# Fitting a minibinder to a PilZ domain

How can a small helical protein grip a patch of β-strands where greasy side chains lie among charged groups and backbone amides? It must cover the nonpolar surface without stranding polar atoms that give up their water. Here the target is a PilZ domain-containing protein from Gammaproteobacteria, and the binder has 73 residues.

Target: MTIEKRYNRRIPITFDVQIIHRNRCITAQANGTSSTGISLRDKALTIPTGRFIEMSFNLGAHQWQVFGLVIWSTPEQIGIMFQFPQPELFETVFQLKSTLEKIRENRRAPIAAHSLPC

Starting binder: SKINVRQIHINFQQLLAEQGLSPEEARKRIREFLDPMKPEIEEIKKDAQGNPEKMKQYEEINKTYEEIVKEVQ

This is the structural model for those sequences.
Amino acid sequence: MTIEKRYNRRIPITFDVQIIHRNRCITAQANGTSSTGISLRDKALTIPTGRFIEMSFNLGAHQWQVFGLVIWSTPEQIGIMFQFPQPELFETVFQLKSTLEKIRENRRAPIAAHSLPC
Amino acid sequence: SKINVRQIHINFQQLLAEQGLSPEEARKRIREFLDPMKPEIEEIKKDAQGNPEKMKQYEEINKTYEEIVKEVQ
Repeated sequence: MTIEKRYNRRIPITFDVQIIHRNRCITAQANGTSSTGISLRDKALTIPTGRFIEMSFNLGAHQWQVFGLVIWSTPEQIGIMFQFPQPELFETVFQLKSTLEKIRENRRAPIAAHSLPC
Repeated sequence: SKINVRQIHINFQQLLAEQGLSPEEARKRIREFLDPMKPEIEEIKKDAQGNPEKMKQYEEINKTYEEIVKEVQ
């Protein structure tokens, strides 16, 4: 079993990530995350293995700024390992997935700007 | 916000240990992991030219990288 297969067991979730490198900011799409990393899926984006990158994103009403290293890069997927583990990110994603499973029971917590419409 | 090569190395070692690799296999994978970092560290040096603060950051990154390379030989 390869390290790439182990990393592909991140929690599946889609969100936009701003990648910051040398005064450039590129928006890419993440398709999975864990406490140790993020997986990006973007066919137009090529980032070499060994590159240090900074990432910014909003998830679960939180703004995240994390630093990482590209540990694999294929035409379909880019794997990034965080410099410091992000256990709160993993917990946030887990709660978001749980909330979506119970969406008919939860009252618009993430979107509750107007919690009393009609 | 600062690159910390030692911490990245520690996290990678933990990841490899969870894979059940022998120490010899893990060392090989660590060297393969370190090799592509070298050209990126040289780009950091290039970008630091003329900026003493950035040059100091490069020197810390490179020193740590070279220490790790020696440790895994």

Every structure and binding effect here is a computed prediction, not a measurement. Each step makes swaps in the template, the best binder so far, and is judged against it.

## Step 1: p.Phe33Met

Binder Phe33, in helix 2, rests on target Leu69, Ile71 and Met81. Is the swap beneficial, detrimental or neutral?

Result: Strongly beneficial in the prediction, and this becomes the template. Met33 keeps Leu69 and Ile71 and trades Met81 for Thr49, while binder Phe12 gains target Ile71. A flexible chain probably fits this nonpolar patch better than a rigid ring.

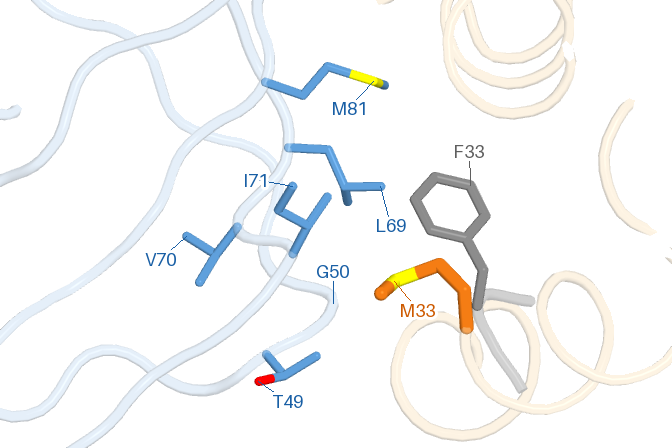
p.Phe33Met near target Thr49, Leu69 and Ile71, with the old side chain gray, the new one orange and target residues blue. Dashes in these pictures mark polar contacts in a single prediction; only those that persist from model to model count as bonds in the text.

## Step 2: p.Ile8Phe

Binder Ile8, in helix 1, contacts target Phe52, Leu69 and Gln83. True or false: the swap weakens predicted binding.

Result: True, greatly. No reliable pose emerges, perhaps because the larger ring crowds the site and offers nothing to nearby polar atoms.

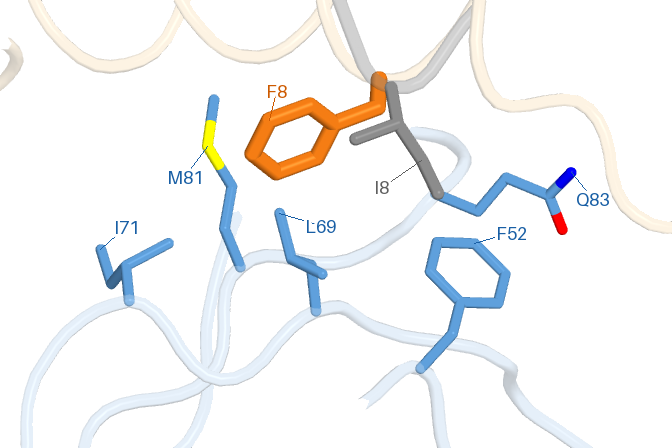
p.Ile8Phe beside target Phe52, Leu69 and Gln83.

## Step 3: p.Lys2Tyr

Binder Lys2, in the opening loop, makes a backbone hydrogen bond to target Gln83. Claim: variant and template bind about equally. True or false?

Result: False; predicted binding is far worse, and the placement uncertain. Tyrosine has the same backbone, so the known contact does not explain this.

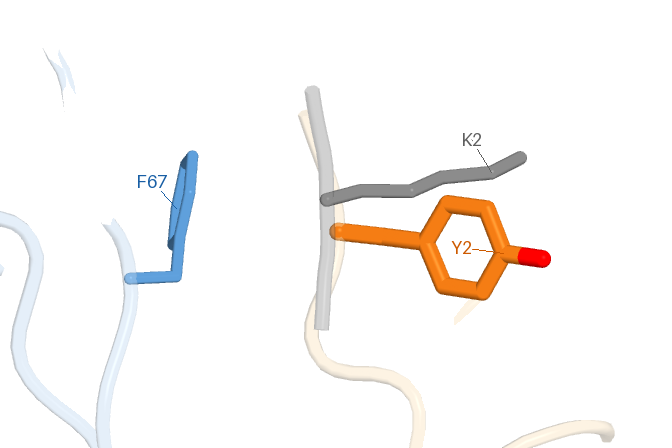
p.Lys2Tyr with target Phe67.

## Step 4: p.Ile8Phe and p.Glu40Asp

Binder Ile8 sits against target Phe52, Leu69 and Gln83. Binder Glu40, in helix 2, touches target Gly50 and forms a salt bridge with Arg51. Is this pair bad news?

Result: Yes, predicted binding suffers badly, with no dependable pose. Phe8 does that alone, so little is learned about Asp40.

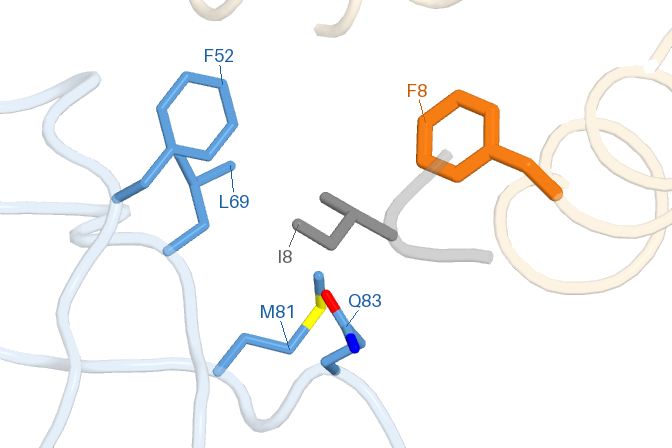
p.Ile8Phe near target Phe52 and Leu69, with the variant overlaid on the template's pose.

## Step 5: p.Asn4Ser

Binder Asn4, in the loop, lies against target Gln83 and bonds to it through the backbone. What happens to binding?

Result: It is predicted to get much weaker, and the pose is unresolved. Serine may be too short to preserve the packing or the loop's shape.

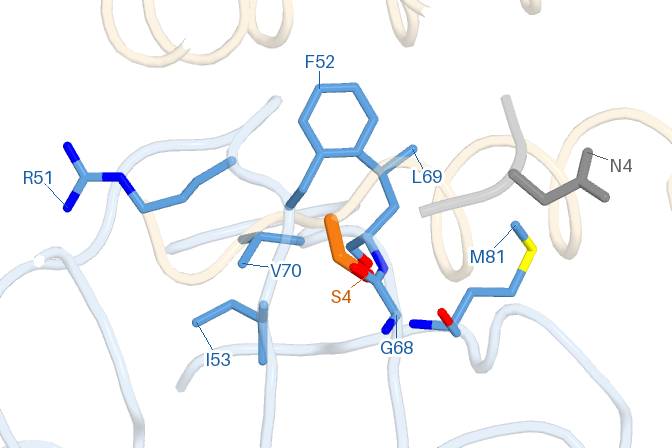
p.Asn4Ser with target Phe52 and Leu69, the variant overlaid on the template's pose.

## Step 6: p.Gln7His, p.Phe12Trp and p.Glu40Gln

In helix 1, binder Gln7 contacts target Gln83 and Phe84, and binder Phe12 covers target Ile71 and Met81. Binder Glu40 pairs with target Arg51. Beneficial, detrimental or neutral?

Result: Strongly detrimental in the model, and the binder docks differently. His7 grazes target Ala44 and Thr46, Trp12 meets Arg51, and Gln40 moves to the stretch from Met81 to Pro85. No single swap can be blamed.

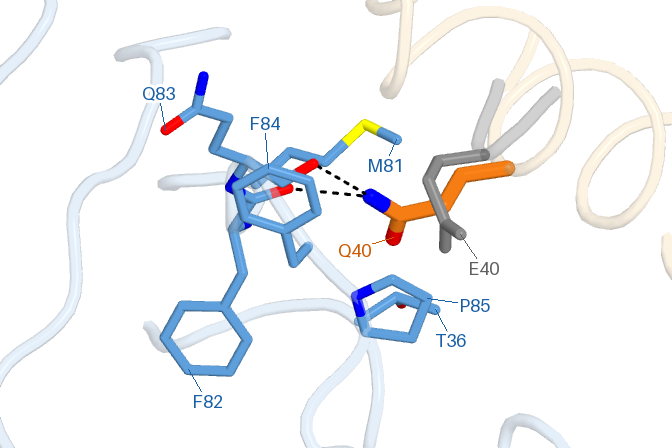
p.Glu40Gln near target Met81, Phe82 and Gln83, with the template overlaid on the variant's pose.

## Step 7: p.Ile41Val

Binder Ile41, in helix 2, touches target Phe52. True or false: removing one carbon weakens predicted binding.

Result: True, by a wide margin. The pose shifts and Val41 has no lasting target contact. The extra carbon may help support the binder's own packing.

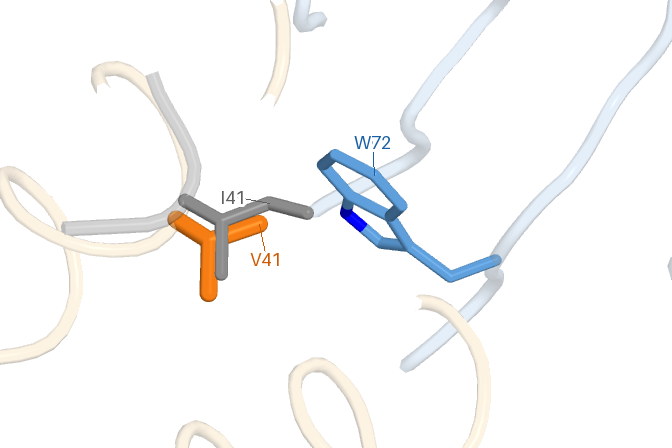
p.Ile41Val with target Trp72, the template overlaid on the variant's pose.

## Step 8: p.Ile3Val, p.Asn4Tyr and p.Leu15Tyr

Binder Ile3 leans on target Phe52 and Phe67, and binder Asn4 on target Gln83. Binder Leu15, in helix 1, only brushes target Ile71 and Met81. Claim: binding stays about equal. True or false?

Result: False; the variant is expected to bind far worse and finds no convincing pose. Reshaping two loop contacts may be responsible, but Tyr15 cannot be excluded.

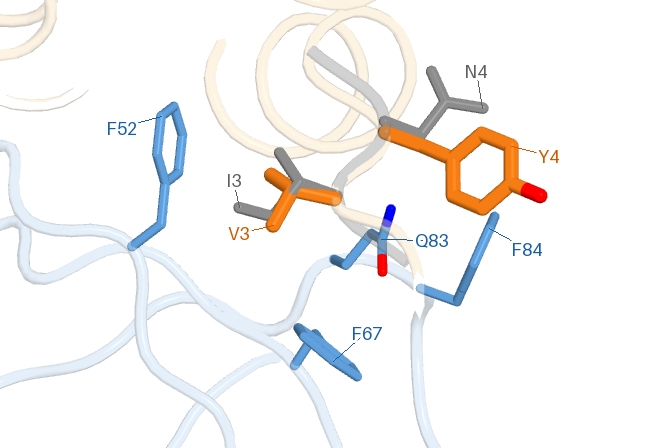
p.Asn4Tyr and p.Ile3Val beside target Phe52, Phe67 and Gln83.

## Step 9: p.Asn4Asp and p.Pro36Lys

Binder Asn4 contacts target Gln83, and binder Pro36, within helix 2, touches target Thr49. Is this bad news for binding?

Result: No, predicted binding rises, and both swaps enter the template. Each keeps its partner, while binder Met37 loses target Leu69, so the contacts do not explain the gain. Replacing proline may steady the helix.

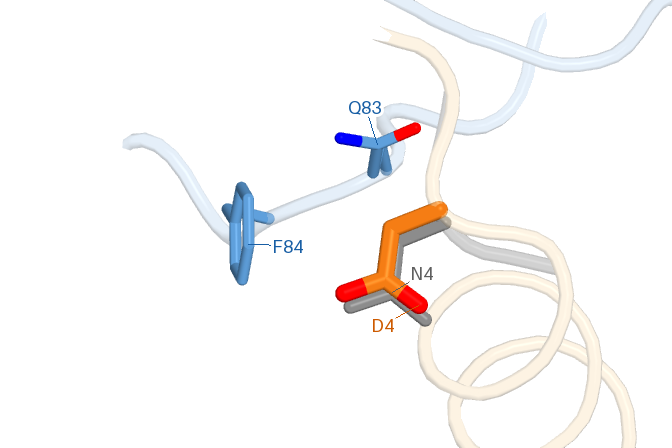
p.Asn4Asp beside target Gln83 and Phe84.

## Step 10: p.Asn11Asp, p.Phe12Val and p.Lys36Glu

Binder Asn11, in helix 1, touches target Met81 and hydrogen-bonds to the backbone of Phe82 and Gln83. Binder Phe12 covers target Ile71 and Met81, and binder Lys36 meets target Thr49. What happens to binding?

Result: It falls sharply in the prediction, leaving no trustworthy pose. Aspartate lacks the amide's hydrogen-bond donor, valine covers less surface, and glutamate reverses a charge. Any could contribute.

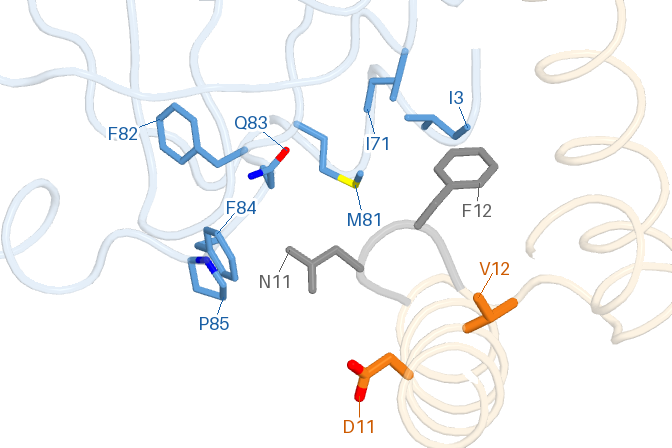
p.Asn11Asp and p.Phe12Val near target Ile71, Met81 and Phe82, with the variant overlaid on the template's pose.

## Step 11: p.Asp4Asn and p.Lys70Ala

Binder Asp4 contacts target Gln83, while binder Lys70, in helix 3, has no regular target partner. Beneficial, detrimental or neutral?

Result: Neutral as modelled, so the template stays. Asn4 keeps the same contacts and Ala70 gains none. Charge at position 4 seems dispensable, which hints that Lys36 matters more in step 9.

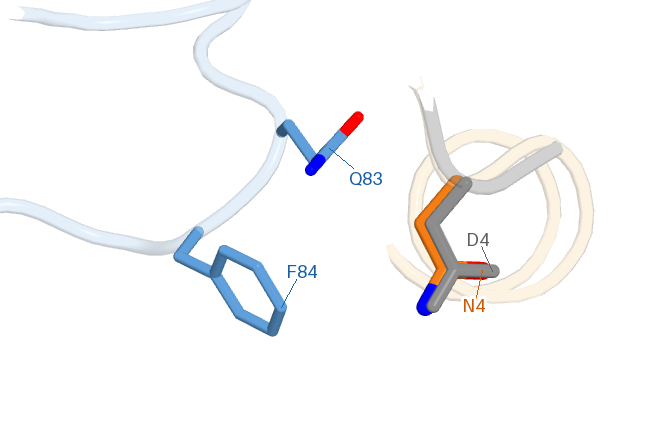
p.Asp4Asn beside target Gln83 and Phe84.

## Step 12: p.Asp4Asn and p.Met33Tyr

Binder Asp4 meets target Gln83, and binder Met33 spans target Thr49, Leu69 and Ile71. True or false: this pair weakens predicted binding.

Result: True, severely. Tyr33 retains only Leu69, and binder Met37 trades target Gly50 for Leu69. Asn4 keeps its contacts and is tolerated in step 11, so the ring at 33 is the likely cause.

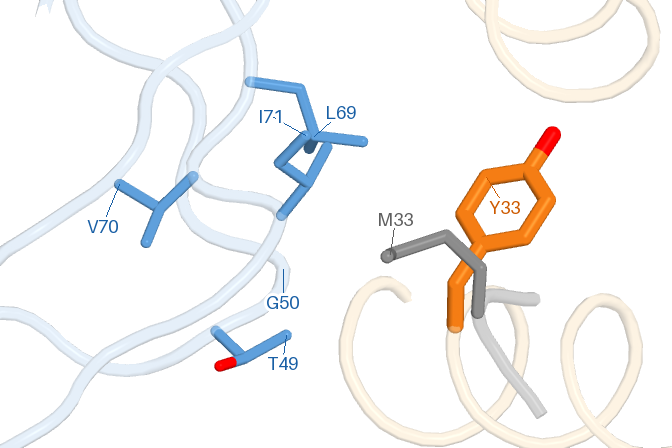
p.Met33Tyr beside target Thr49, Leu69 and Ile71.

## Step 13: p.Ile8Tyr, p.Leu15Arg and p.Glu40Asp

Binder Ile8 contacts target Phe52, Leu69 and Gln83, binder Leu15 touches target Tyr7, and binder Glu40 pairs with target Arg51. Claim: binding stays about equal. True or false?

Result: False; the variant is predicted to bind better and becomes the template. Tyr8 adds target Gly68 and Met81 and hydrogen-bonds to the Gly68 backbone, presumably through its hydroxyl. Arg15 bonds to target Thr36 and rests on Ile71. Asp40 exchanges the salt bridge for hydrogen bonds to target His21 and the Phe52 backbone. Binder Asp47 gains a salt bridge with target Arg22, while binder Ile41 loses target Phe52. This step alone cannot divide the credit.

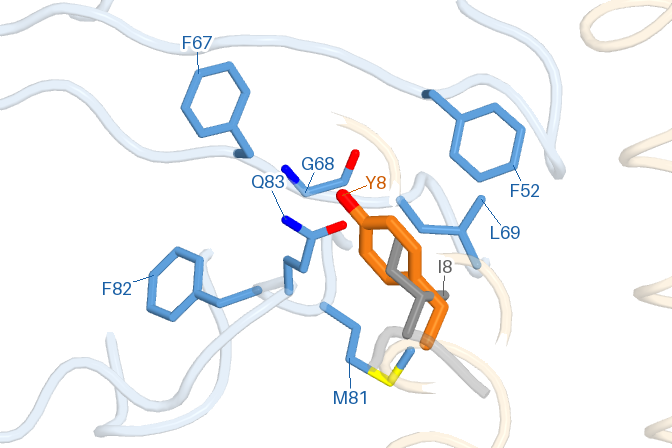
p.Ile8Tyr among target Phe52, Gly68, Leu69 and Met81.

## Step 14: p.Arg15Leu and p.Asp40Glu

Binder Arg15 bonds to target Thr36, and binder Asp40 to target His21 and Phe52. Is undoing these two swaps bad news?

Result: No, predicted binding is about the same, and the template stands. Leu15 touches target Ile3, and Glu40 restores the Arg51 salt bridge. Only Tyr8 separates this variant from the step 9 design, so it probably supplies the gain in step 13.

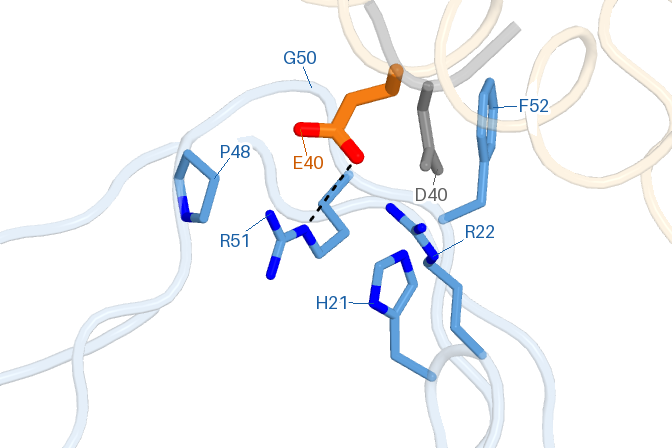
p.Asp40Glu near target His21, Arg51 and Phe52.

## Step 15: p.Ile3Ser, p.Asn11Tyr and p.Glu43Met

Binder Ile3 touches target Phe52, binder Asn11 bonds to the target backbone, and binder Glu43, in helix 2, lies against target Arg22. What happens to binding?

Result: It is computed to weaken greatly, with no settled pose. A greasy contact, an amide and an acid near arginine all disappear together, so the cause is unclear.

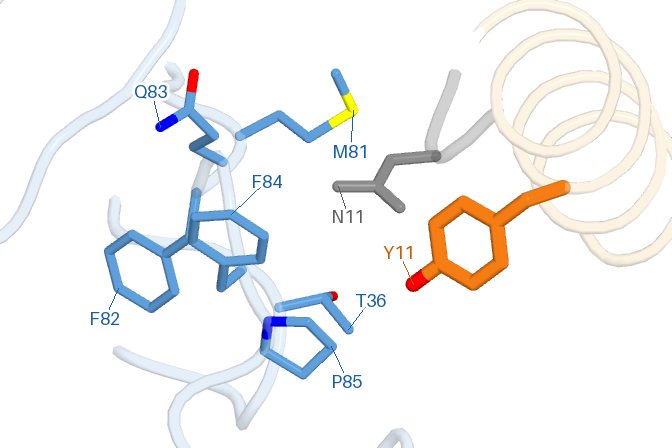
p.Asn11Tyr near target Met81, Phe82 and Gln83, with the variant overlaid on the template's pose.

## Step 16: p.Tyr8Phe and p.Met33Ile

Binder Tyr8 bonds to target Gly68 amid Phe52, Leu69 and Met81. Binder Met33 spans target Thr49, Leu69 and Ile71. Beneficial, detrimental or neutral?

Result: Heavily detrimental by prediction, and the docking is uncertain. Losing the hydroxyl is a plausible cause, though branched isoleucine may also fit poorly at 33.

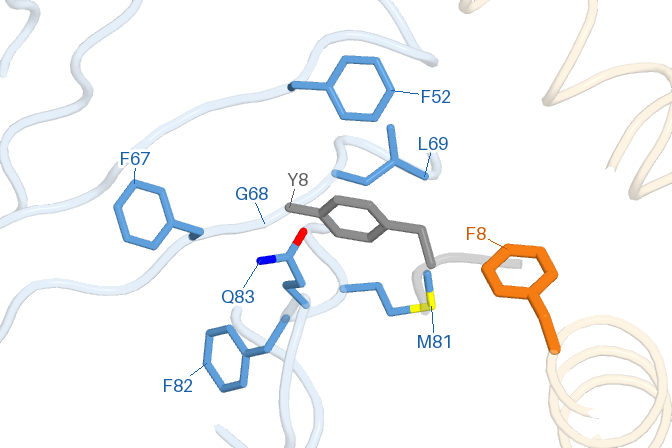
p.Tyr8Phe near target Gly68 and Leu69, with the variant overlaid on the template's pose.

## Step 17: p.Asn11Val and p.Asp40Leu

Binder Asn11 hydrogen-bonds to target Phe82 and Gln83, and binder Asp40 to target His21 and Phe52. True or false: these swaps weaken predicted binding.

Result: True, drastically, and no credible pose remains. Neither new side chain can hydrogen-bond, so polar target atoms are probably left without partners.

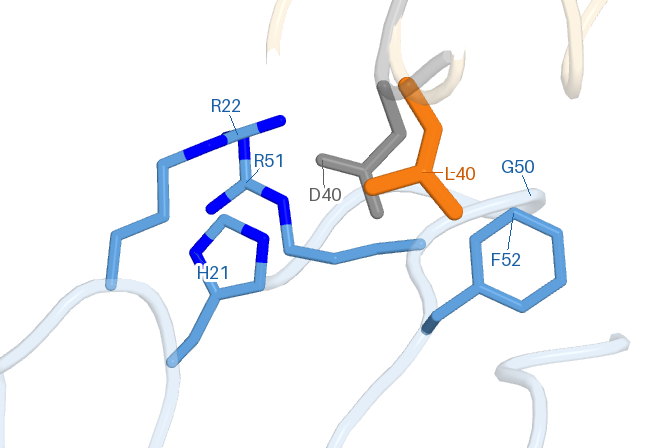
p.Asp40Leu near target His21, Arg51 and Phe52, with the variant overlaid on the template's pose.

## Step 18: p.Tyr8Phe, p.Gln13Lys and p.Ala17Ile

Binder Tyr8 bonds to target Gly68, while binder Gln13 and Ala17, also in helix 1, have no consistent target contacts. Claim: binding stays about equal. True or false?

Result: False; modelled binding is far worse. The pose shifts, Phe8 keeps only target Leu69 and Met81, and binder Asp47 loses its salt bridge to target Arg22. Lys13 and Ile17 gain no partners. The missing hydroxyl is again the leading suspect, although it is not isolated.

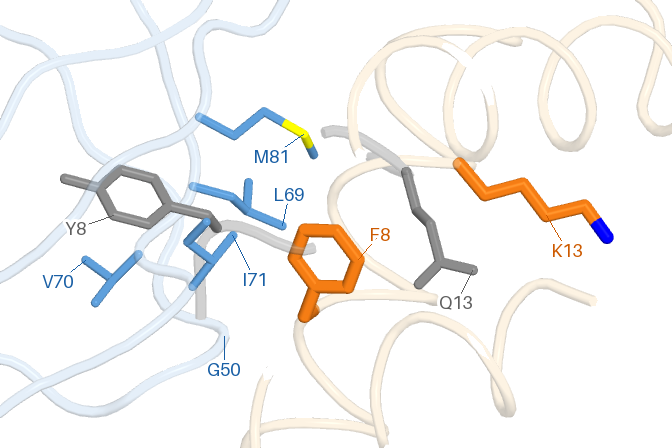
p.Tyr8Phe and p.Gln13Lys near target Leu69 and Met81, with the template overlaid on the variant's pose.

## What the target wants

The best design comes from step 13 and carries p.Asn4Asp, p.Ile8Tyr, p.Leu15Arg, p.Phe33Met, p.Pro36Lys and p.Glu40Asp. It is predicted to bind far better than the start, with a confidently modelled interface.

Final binder: SKIDVRQYHINFQQRLAEQGLSPEEARKRIREMLDKMKPDIEEIKKDAQGNPEKMKQYEEINKTYEEIVKEVQ

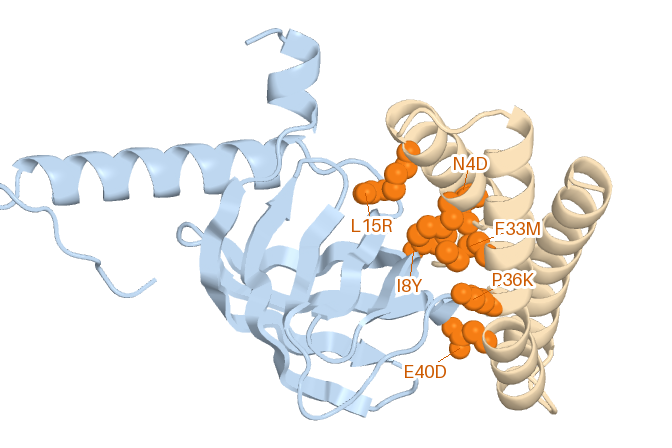
The final complex, with the target pale blue, the binder pale orange and side chains that differ from the start as orange spheres.

The predictions favor nonpolar cover over target Phe52, Leu69, Ile71 and Met81, with hydrogen bonds to the adjacent backbone. The clearest preferences are flexible methionine at binder position 33 and tyrosine at 8, where a ring seems worthwhile only if it also bonds to target Gly68. Binder Ile3, Phe12 and Met37 complete the cover.

They also favor keeping binder Asn11 against the target backbone, though it is never changed alone, and an acid at 40 near target Arg51. Asparagine or aspartate serves at binder position 4, leucine or arginine appears acceptable at 15, and lysine may beat proline at 36. The designs predicted to bind best avoid phenylalanine at 8, rings at 33, tyrosine at 2, serine at 4 and valine at 41.